Student: The target is an OmpR/PhoB-type domain-containing protein from an Actinomycetota bacterium.

Target sequence: MTGPRHGLTVTETAVLEVLRRCAGRVVGRATINREAGLDHCTERRCDSAIVSLRRVLGPDSIITVRRRGWMLTGAGAELAGELFGPRPAGADAPR

Starting minibinder sequence: QNEYEILLDSMVQFALDIVKDGRKKGLTFSEIAKSLQPSDEYGVKKSDYNKYEDILENFMKEEYEIAKKSKSVEEFKKEVLKLLKKYKQ

The predicted pose of the binder on its target:
Amino acid sequence: MTGPRHGLTVTETAVLEVLRRCAGRVVGRATINREAGLDHCTERRCDSAIVSLRRVLGPDSIITVRRRGWMLTGAGAELAGELFGPRPAGADAPR
Amino acid sequence: QNEYEILLDSMVQFALDIVKDGRKKGLTFSEIAKSLQPSDEYGVKKSDYNKYEDILENFMKEEYEIAKKSKSVEEFKKEVLKLLKKYKQ
């Protein structure tokens, strides 16, 4: 029922939550796709989500590491906490 | 701690996680090293590259070489931590 928060879709929010669970660690596309429920989406759905997340959280919020994936920065995690509240209780993602 | 060092730390943790997981699943170091090899994974635009791209690519190549030579997780960790110190100066 709740609509997109701060302009993020449900999918984009799911991607953000994967990155938040793994803040400070590089997360690969395959891990994001699996953990955010994107395994059957087009291969660019994850990349579109990253663009949207940078728009909301700023250009320094997510670092791209060629050939490995993406990392939510400390600044990005802090702003995500301010905008979306604390992370759901949970352990670190597998990777 | 500056951005460069944060990135190097995250690269080391990424590699350690892959090696630990692969060994837990029974993969050989040769098989694990293929996961560390730089690949042409699409979906990362050049405009999104960080300013350390060339240095990190070299770092990833060295991690790959270390994995190929390693006989244990401990040996891999020891060697990659030495590599980390080298890149941090």
């Amino acid at each position: 029922m709740t609509g997109p928060r701060h302009g993020l879709t449900v999918t984009e929010t799911a991607v953000l939550e994967v990155l938040r669970r793994c803040a400070g660690r590089v997360v690969g596309r395959a891990t994001i796709n699996r953990e955010a429920g994107l395994d059957h989406c087009t291969e660019r759905r994850c990349d579109s989500a990253i663009v949207s997340l940078r728009r909301v959280l700023g250009p320094d919020s997510i670092i791209t590491v060629r050939r490995r994936g993406w990392m939510l920065t400390g600044a990005g995690a802090e702003l995500a906490g301010e905008l979306f509240g604390p992370r759901p209780a949970g352990a670190d993602a597998p990777r | 701690q500056n951005e460069y060092e944060i990135l190097l730390d995250s690269m080391v943790q990424f590699a350690l996680d892959i090696v630990k997981d692969g060994r837990k699943k029974g993969l050989t170091f040769s098989e694990i090293a293929k996961s560390l090899q730089p690949s042409d994974e699409y979906g990362v635009k050049k405009s999104d590259y960080n300013k350390y791209e060339d240095i990190l690519e070299n770092f990833m190549k060295e991690e790959y070489e270390i994995a190929k030579k390693s006989k244990s997780v401990e040996e891999f960790k020891k060697e990659v931590l030495k590599l980390l110190k080298k890149y941090k100066q």

Tutor: All structures and effects on binding discussed here are computed, not measured.

Student: What does the binder mutation pair D40P/E57V do?

Tutor: D40 is in a loop and E57 in helix 3. Neither has assignable contacts, because the starting design has no reliable placement on the target. The pair is predicted to be neutral. The placement stays uncertain, and the start remains the best design so far.

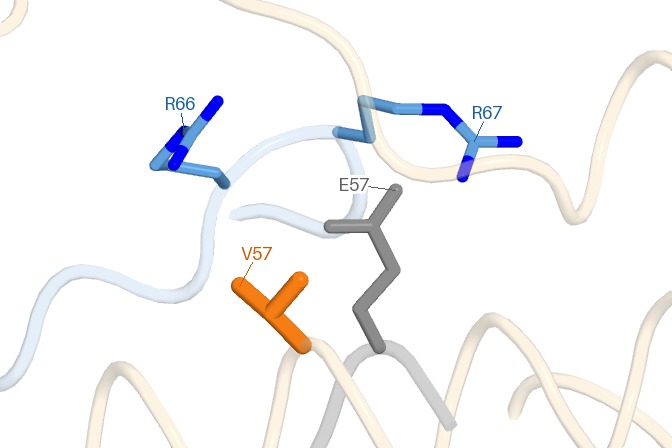
E57V near target R66 and R67, with the old side chain gray, the new one orange and target residues blue. In every panel, a dashed line is a polar contact in that particular model; the text goes by what most predictions agree on, which may be fewer bonds.

Student: What about F14V, in helix 1?

Tutor: F14 likewise has no defined partners, and affinity is expected to stay about the same. Trading the ring for a small branched side chain leaves the binding mode unresolved, so the mutation is dropped.

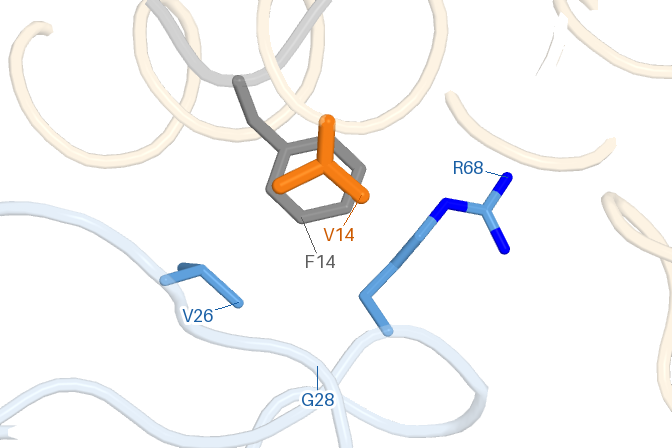
F14V beside target V26, G28 and R68.

Student: And S39D, in the loop after helix 2?

Tutor: The contacts of S39 are unknown too. This mutation is predicted to be neutral and is not kept. The aspartate only grazes target R67, apparently gaining little from the opposite charge.

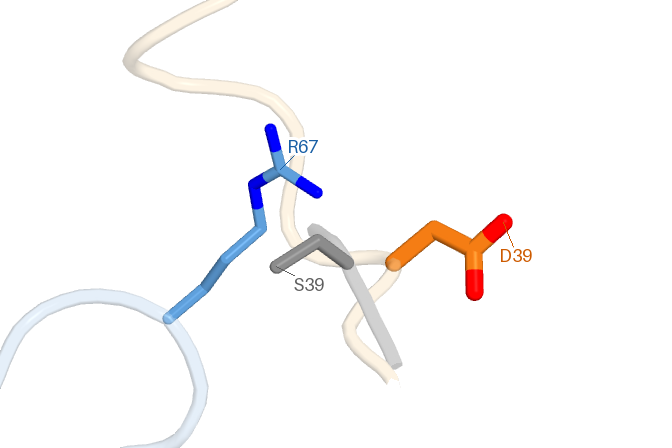
S39D near target R67, with the old binder laid onto the new pose.

Student: How does Q37M fare in the same loop?

Tutor: Q37 has no established contacts. The mutation is expected to enhance affinity greatly. M37 rests against target R67, and its flexible, nonpolar side chain may suit the hydrocarbon stem of that arginine. This mutant becomes the best design so far.

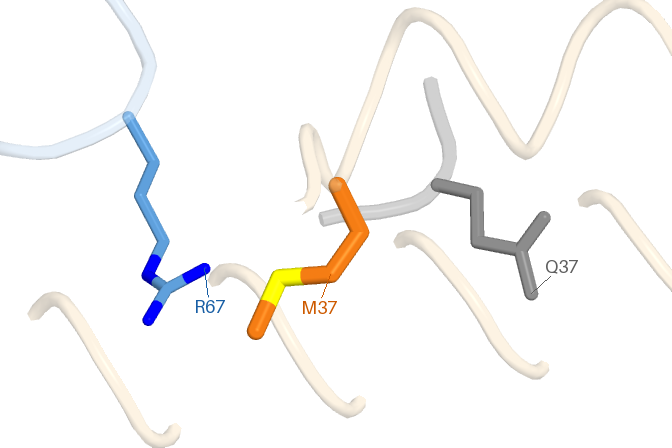
Q37M beside target R67.

Student: With M37 in place, what does L7F do?

Tutor: L7, in helix 1, lies against target I63 and M71. Phenylalanine is predicted to be strongly deleterious. The binder can no longer be placed reliably, perhaps because this nonpolar patch has no room for a rigid ring. L7 stays.

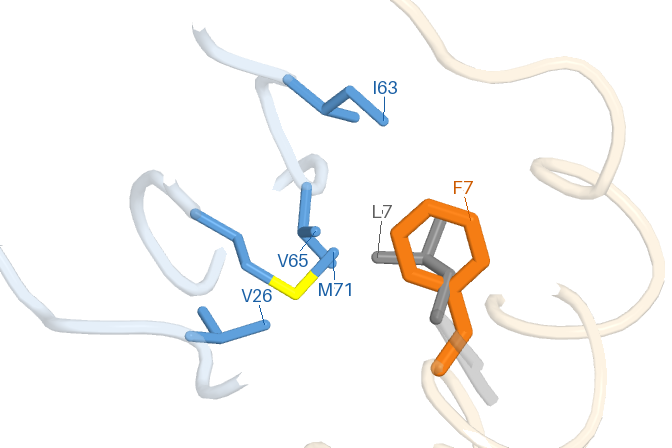
L7F among target V26, I63, V65 and M71.

Student: What happens to F14V on this background?

Tutor: Here F14 contacts target V26, G28 and R68. Valine is expected to reduce affinity, so it is left out. It only brushes V26 and R68, probably for lack of reach, and binder E41 loses its packing against target R67. A mutation that looks neutral without a defined interface can matter once there is one.

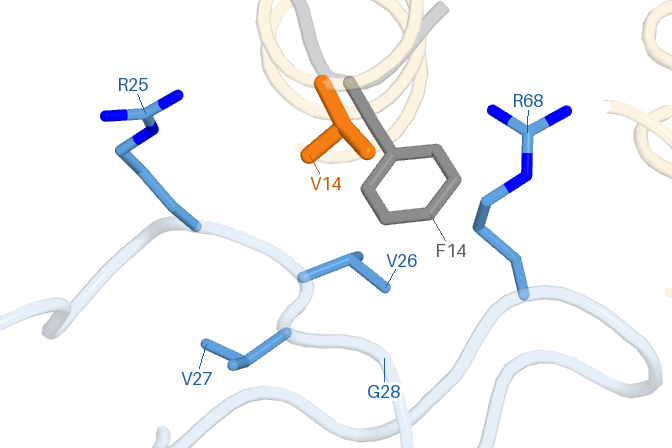
F14V with target R25, V26, V27, G28 and R68.

Student: And M11K, also in helix 1?

Tutor: M11 touches target V65, while its backbone hydrogen-bonds to target R68. Lysine is expected to reduce affinity sharply. No dependable binding mode remains, plausibly because a positive charge fits poorly between a valine and an arginine. M11 is retained.

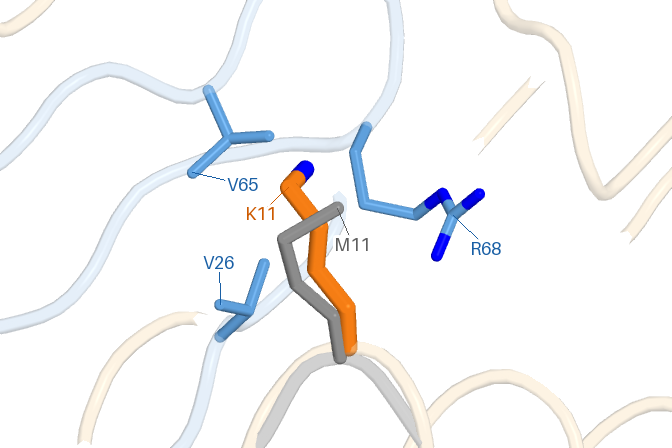
M11K laid onto the earlier design's pose, near target V26, V65 and R68.

Student: What about F14Y/M60L?

Tutor: F14 meets target V26, G28 and R68, and M60 in helix 3 also leans on R68. Together the mutations are predicted to be highly deleterious, leaving the placement uncertain. The added hydroxyl or the branched leucine could disturb the fit around R68, but their effects cannot be separated. Neither is kept.

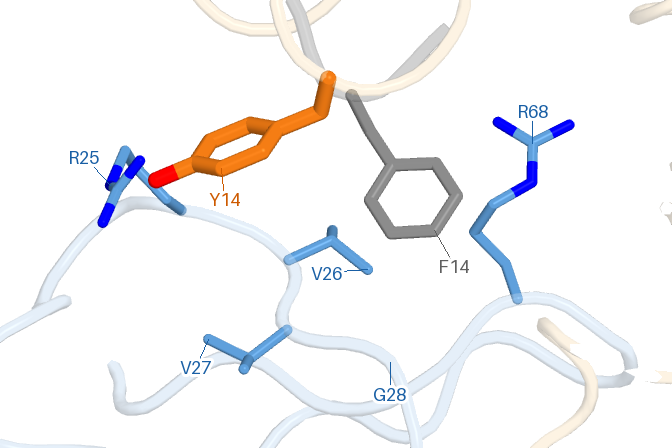
F14Y laid onto the earlier design's pose, near target V26, G28 and R68.

Student: What does the loop mutation N50S do?

Tutor: N50 sits against target I63 and hydrogen-bonds to the backbone of target T64. Serine is expected to reduce affinity greatly, and the mutant has no trustworthy pose. Serine may be too short to replace the amide's contacts, so N50 stays.

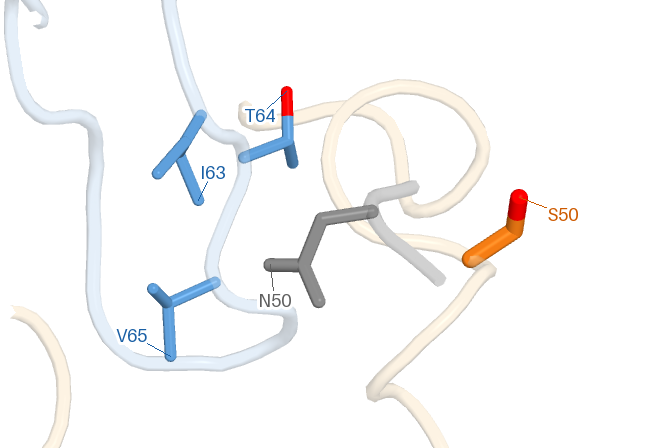
N50S laid onto the earlier design's pose, beside target I63, T64 and V65.

Student: How about E3L/P38W?

Tutor: E3 in helix 1 touches target I63. P38, in the loop, lies against target R67 and hydrogen-bonds to it through the binder backbone. The pair is predicted to be strongly deleterious and is discarded. The binding mode becomes unclear. Losing proline might reshape the loop, though E3L could also contribute.

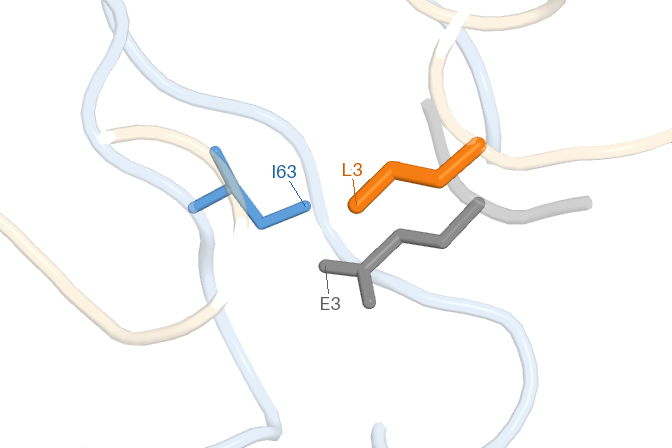
E3L beside target I63.

Student: And E41L/Y42D, further along that loop?

Tutor: E41 contacts target R66 and R67 and hydrogen-bonds to the R67 backbone. Y42 touches target R44, and its backbone bonds to target R29. This mutant is expected to reduce affinity severely and cannot be positioned with confidence. Removing an acid beside arginines, losing the aromatic ring, or both may be responsible. Neither mutation carries forward.

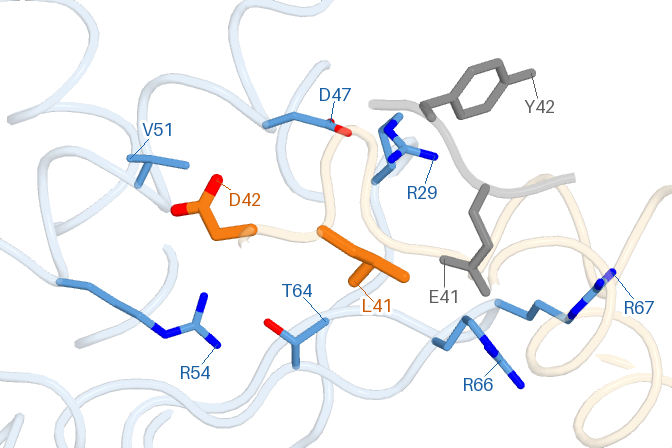
E41L/Y42D laid onto the earlier design's pose, with target residues including R29, R66 and R67.

Student: What about E41D/E53D?

Tutor: E41 has those same contacts with target R66 and R67, while E53 in helix 3 has no steady partner. The pair is predicted to be beneficial. D41 keeps only the R66 contact and binder Y42 loses its backbone bond to target R29, but D53 gains a salt bridge with R66. The shorter acids may position their charges better around that arginine, although neither can be credited alone. Both join M37 in the best design so far.

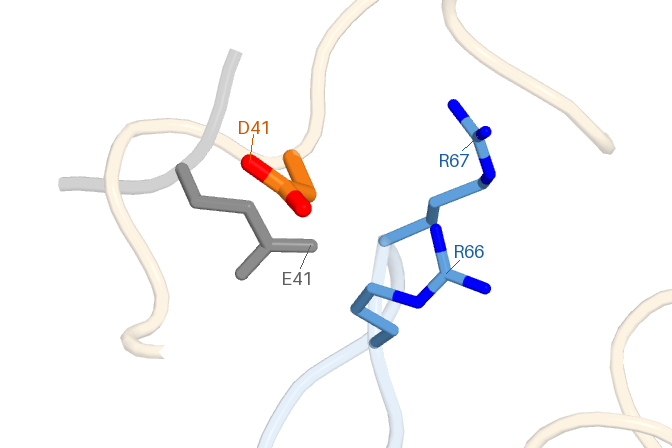
E41D beside target R66 and R67.

Student: From there, what does S10L/N50Y do?

Tutor: S10 in helix 1 touches target R25 and hydrogen-bonds to the backbone of target V26. N50 still meets target I63 and the T64 backbone. The mutations are expected to reduce affinity greatly and are dropped. No reliable pose emerges, possibly because bulky groups displace compact hydrogen-bonding ones close to the target's main chain.

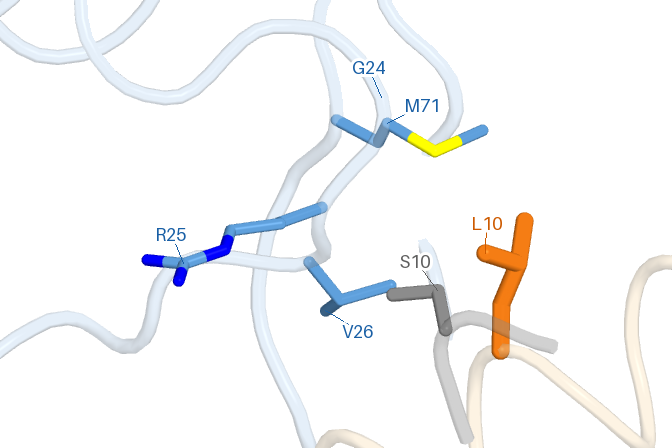
S10L among target G24, R25, V26 and M71.

Student: And F14Q?

Tutor: F14 now rests on target V26 and R68. Glutamine is expected to enhance affinity. It keeps both contacts and hydrogen-bonds to both residues' backbones. Binder S10 also gains packing against V26, and binder D40 gains a salt bridge with target R29 and a backbone-to-backbone bond with target R67. Glutamine probably combines the reach that valine lacks with hydrogen bonds that phenylalanine cannot make. This is now the best design so far.

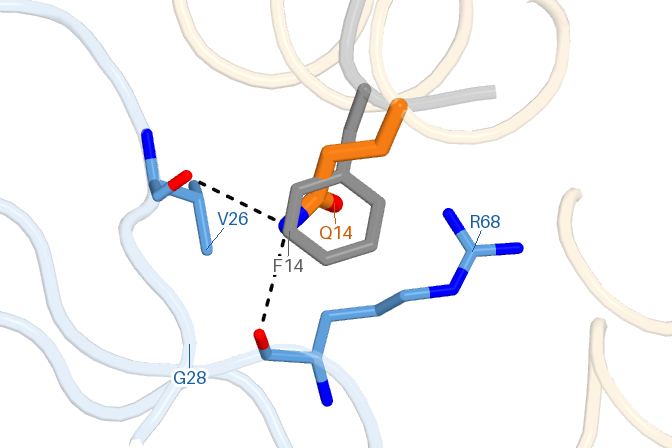
F14Q beside target V26, G28 and R68.

Student: What does M60Y/E63Y do in helix 3?

Tutor: M60 lies against target R67 and R68, and E63 forms a salt bridge with R68. The pair is predicted to be strongly deleterious and is not kept. Y60 contacts only R68, which Y63 hardly reaches. Binder I6 loses target G24, and binder S10 loses target V26. New contacts appear, including a salt bridge from binder D17 to target R25, but they apparently cannot offset these losses and the missing charge pair.

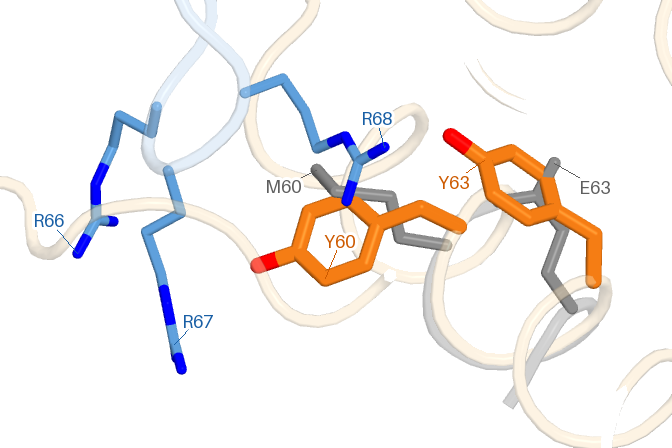
M60Y/E63Y near target R66, R67 and R68.

Student: And E3W?

Tutor: E3 touches target I63. Tryptophan is expected to reduce affinity. W3 still meets I63, and binder L7 and V44 gain contacts with target V65 and R66, respectively. However, binder N50 loses target I63 and T64, and binder S10 loses its packing against target V26. The large ring may shift the binder away from those contacts, so E3 stays.

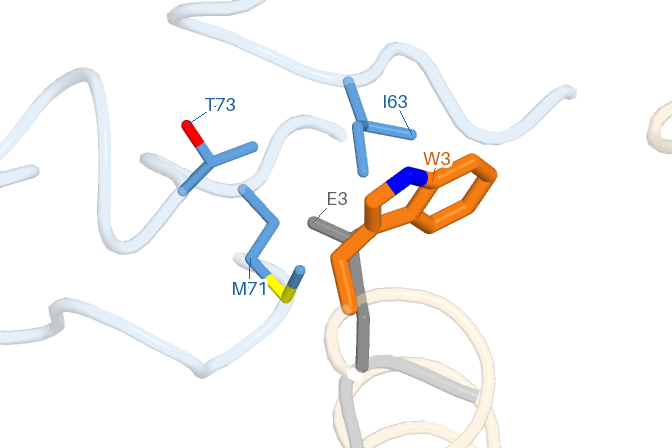
E3W near target I63, M71 and T73.

Student: Which design is best overall?

Tutor: The one carrying F14Q/Q37M/E41D/E53D, which together are expected to enhance affinity greatly over the start and give a confidently modelled interface.

Final sequence: QNEYEILLDSMVQQALDIVKDGRKKGLTFSEIAKSLMPSDDYGVKKSDYNKYDDILENFMKEEYEIAKKSKSVEEFKKEVLKLLKKYKQ

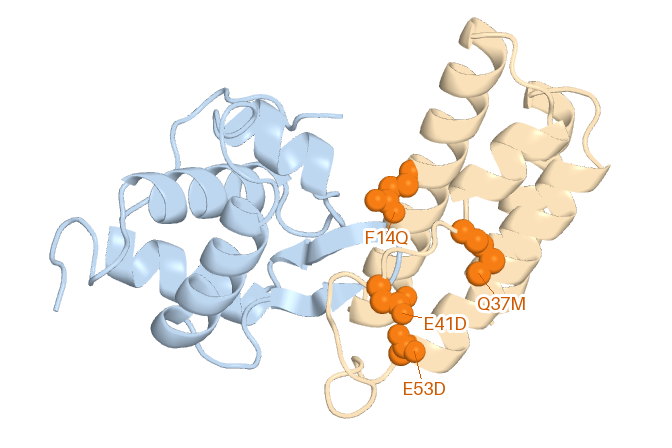
The final complex, with the target pale blue, the binder pale orange and side chains that differ from the start as orange spheres.

Student: What does this target want from a binder?

Tutor: The predictions favor surrounding its arginines with acids for their charged tips and packing groups for their stems. In the final model, binder D41, D53 and E57 pair with target R66, and E57 also with target R67. Binder E63, D40 and D21 pair with target R68, R29 and R95, respectively. Binder M37, P38, Y42 and M60 lie against R67, with methionine at 37 giving the one large predicted gain.

They also favor aliphatic side chains at binder 7 and 11, near target M71 and R68, and polar ones that reach the target's backbone: binder S10 to V26, Q14 to V26 and R68, and N50 to T64.

They disfavor tryptophan at binder position 3, phenylalanine at 7, lysine at 11, and shortening to valine at 14 or serine at 50. Less certainly, since the evidence comes from paired mutations, they argue against adding bulk at 10 or 38 and against giving up the acids at 41 and 63.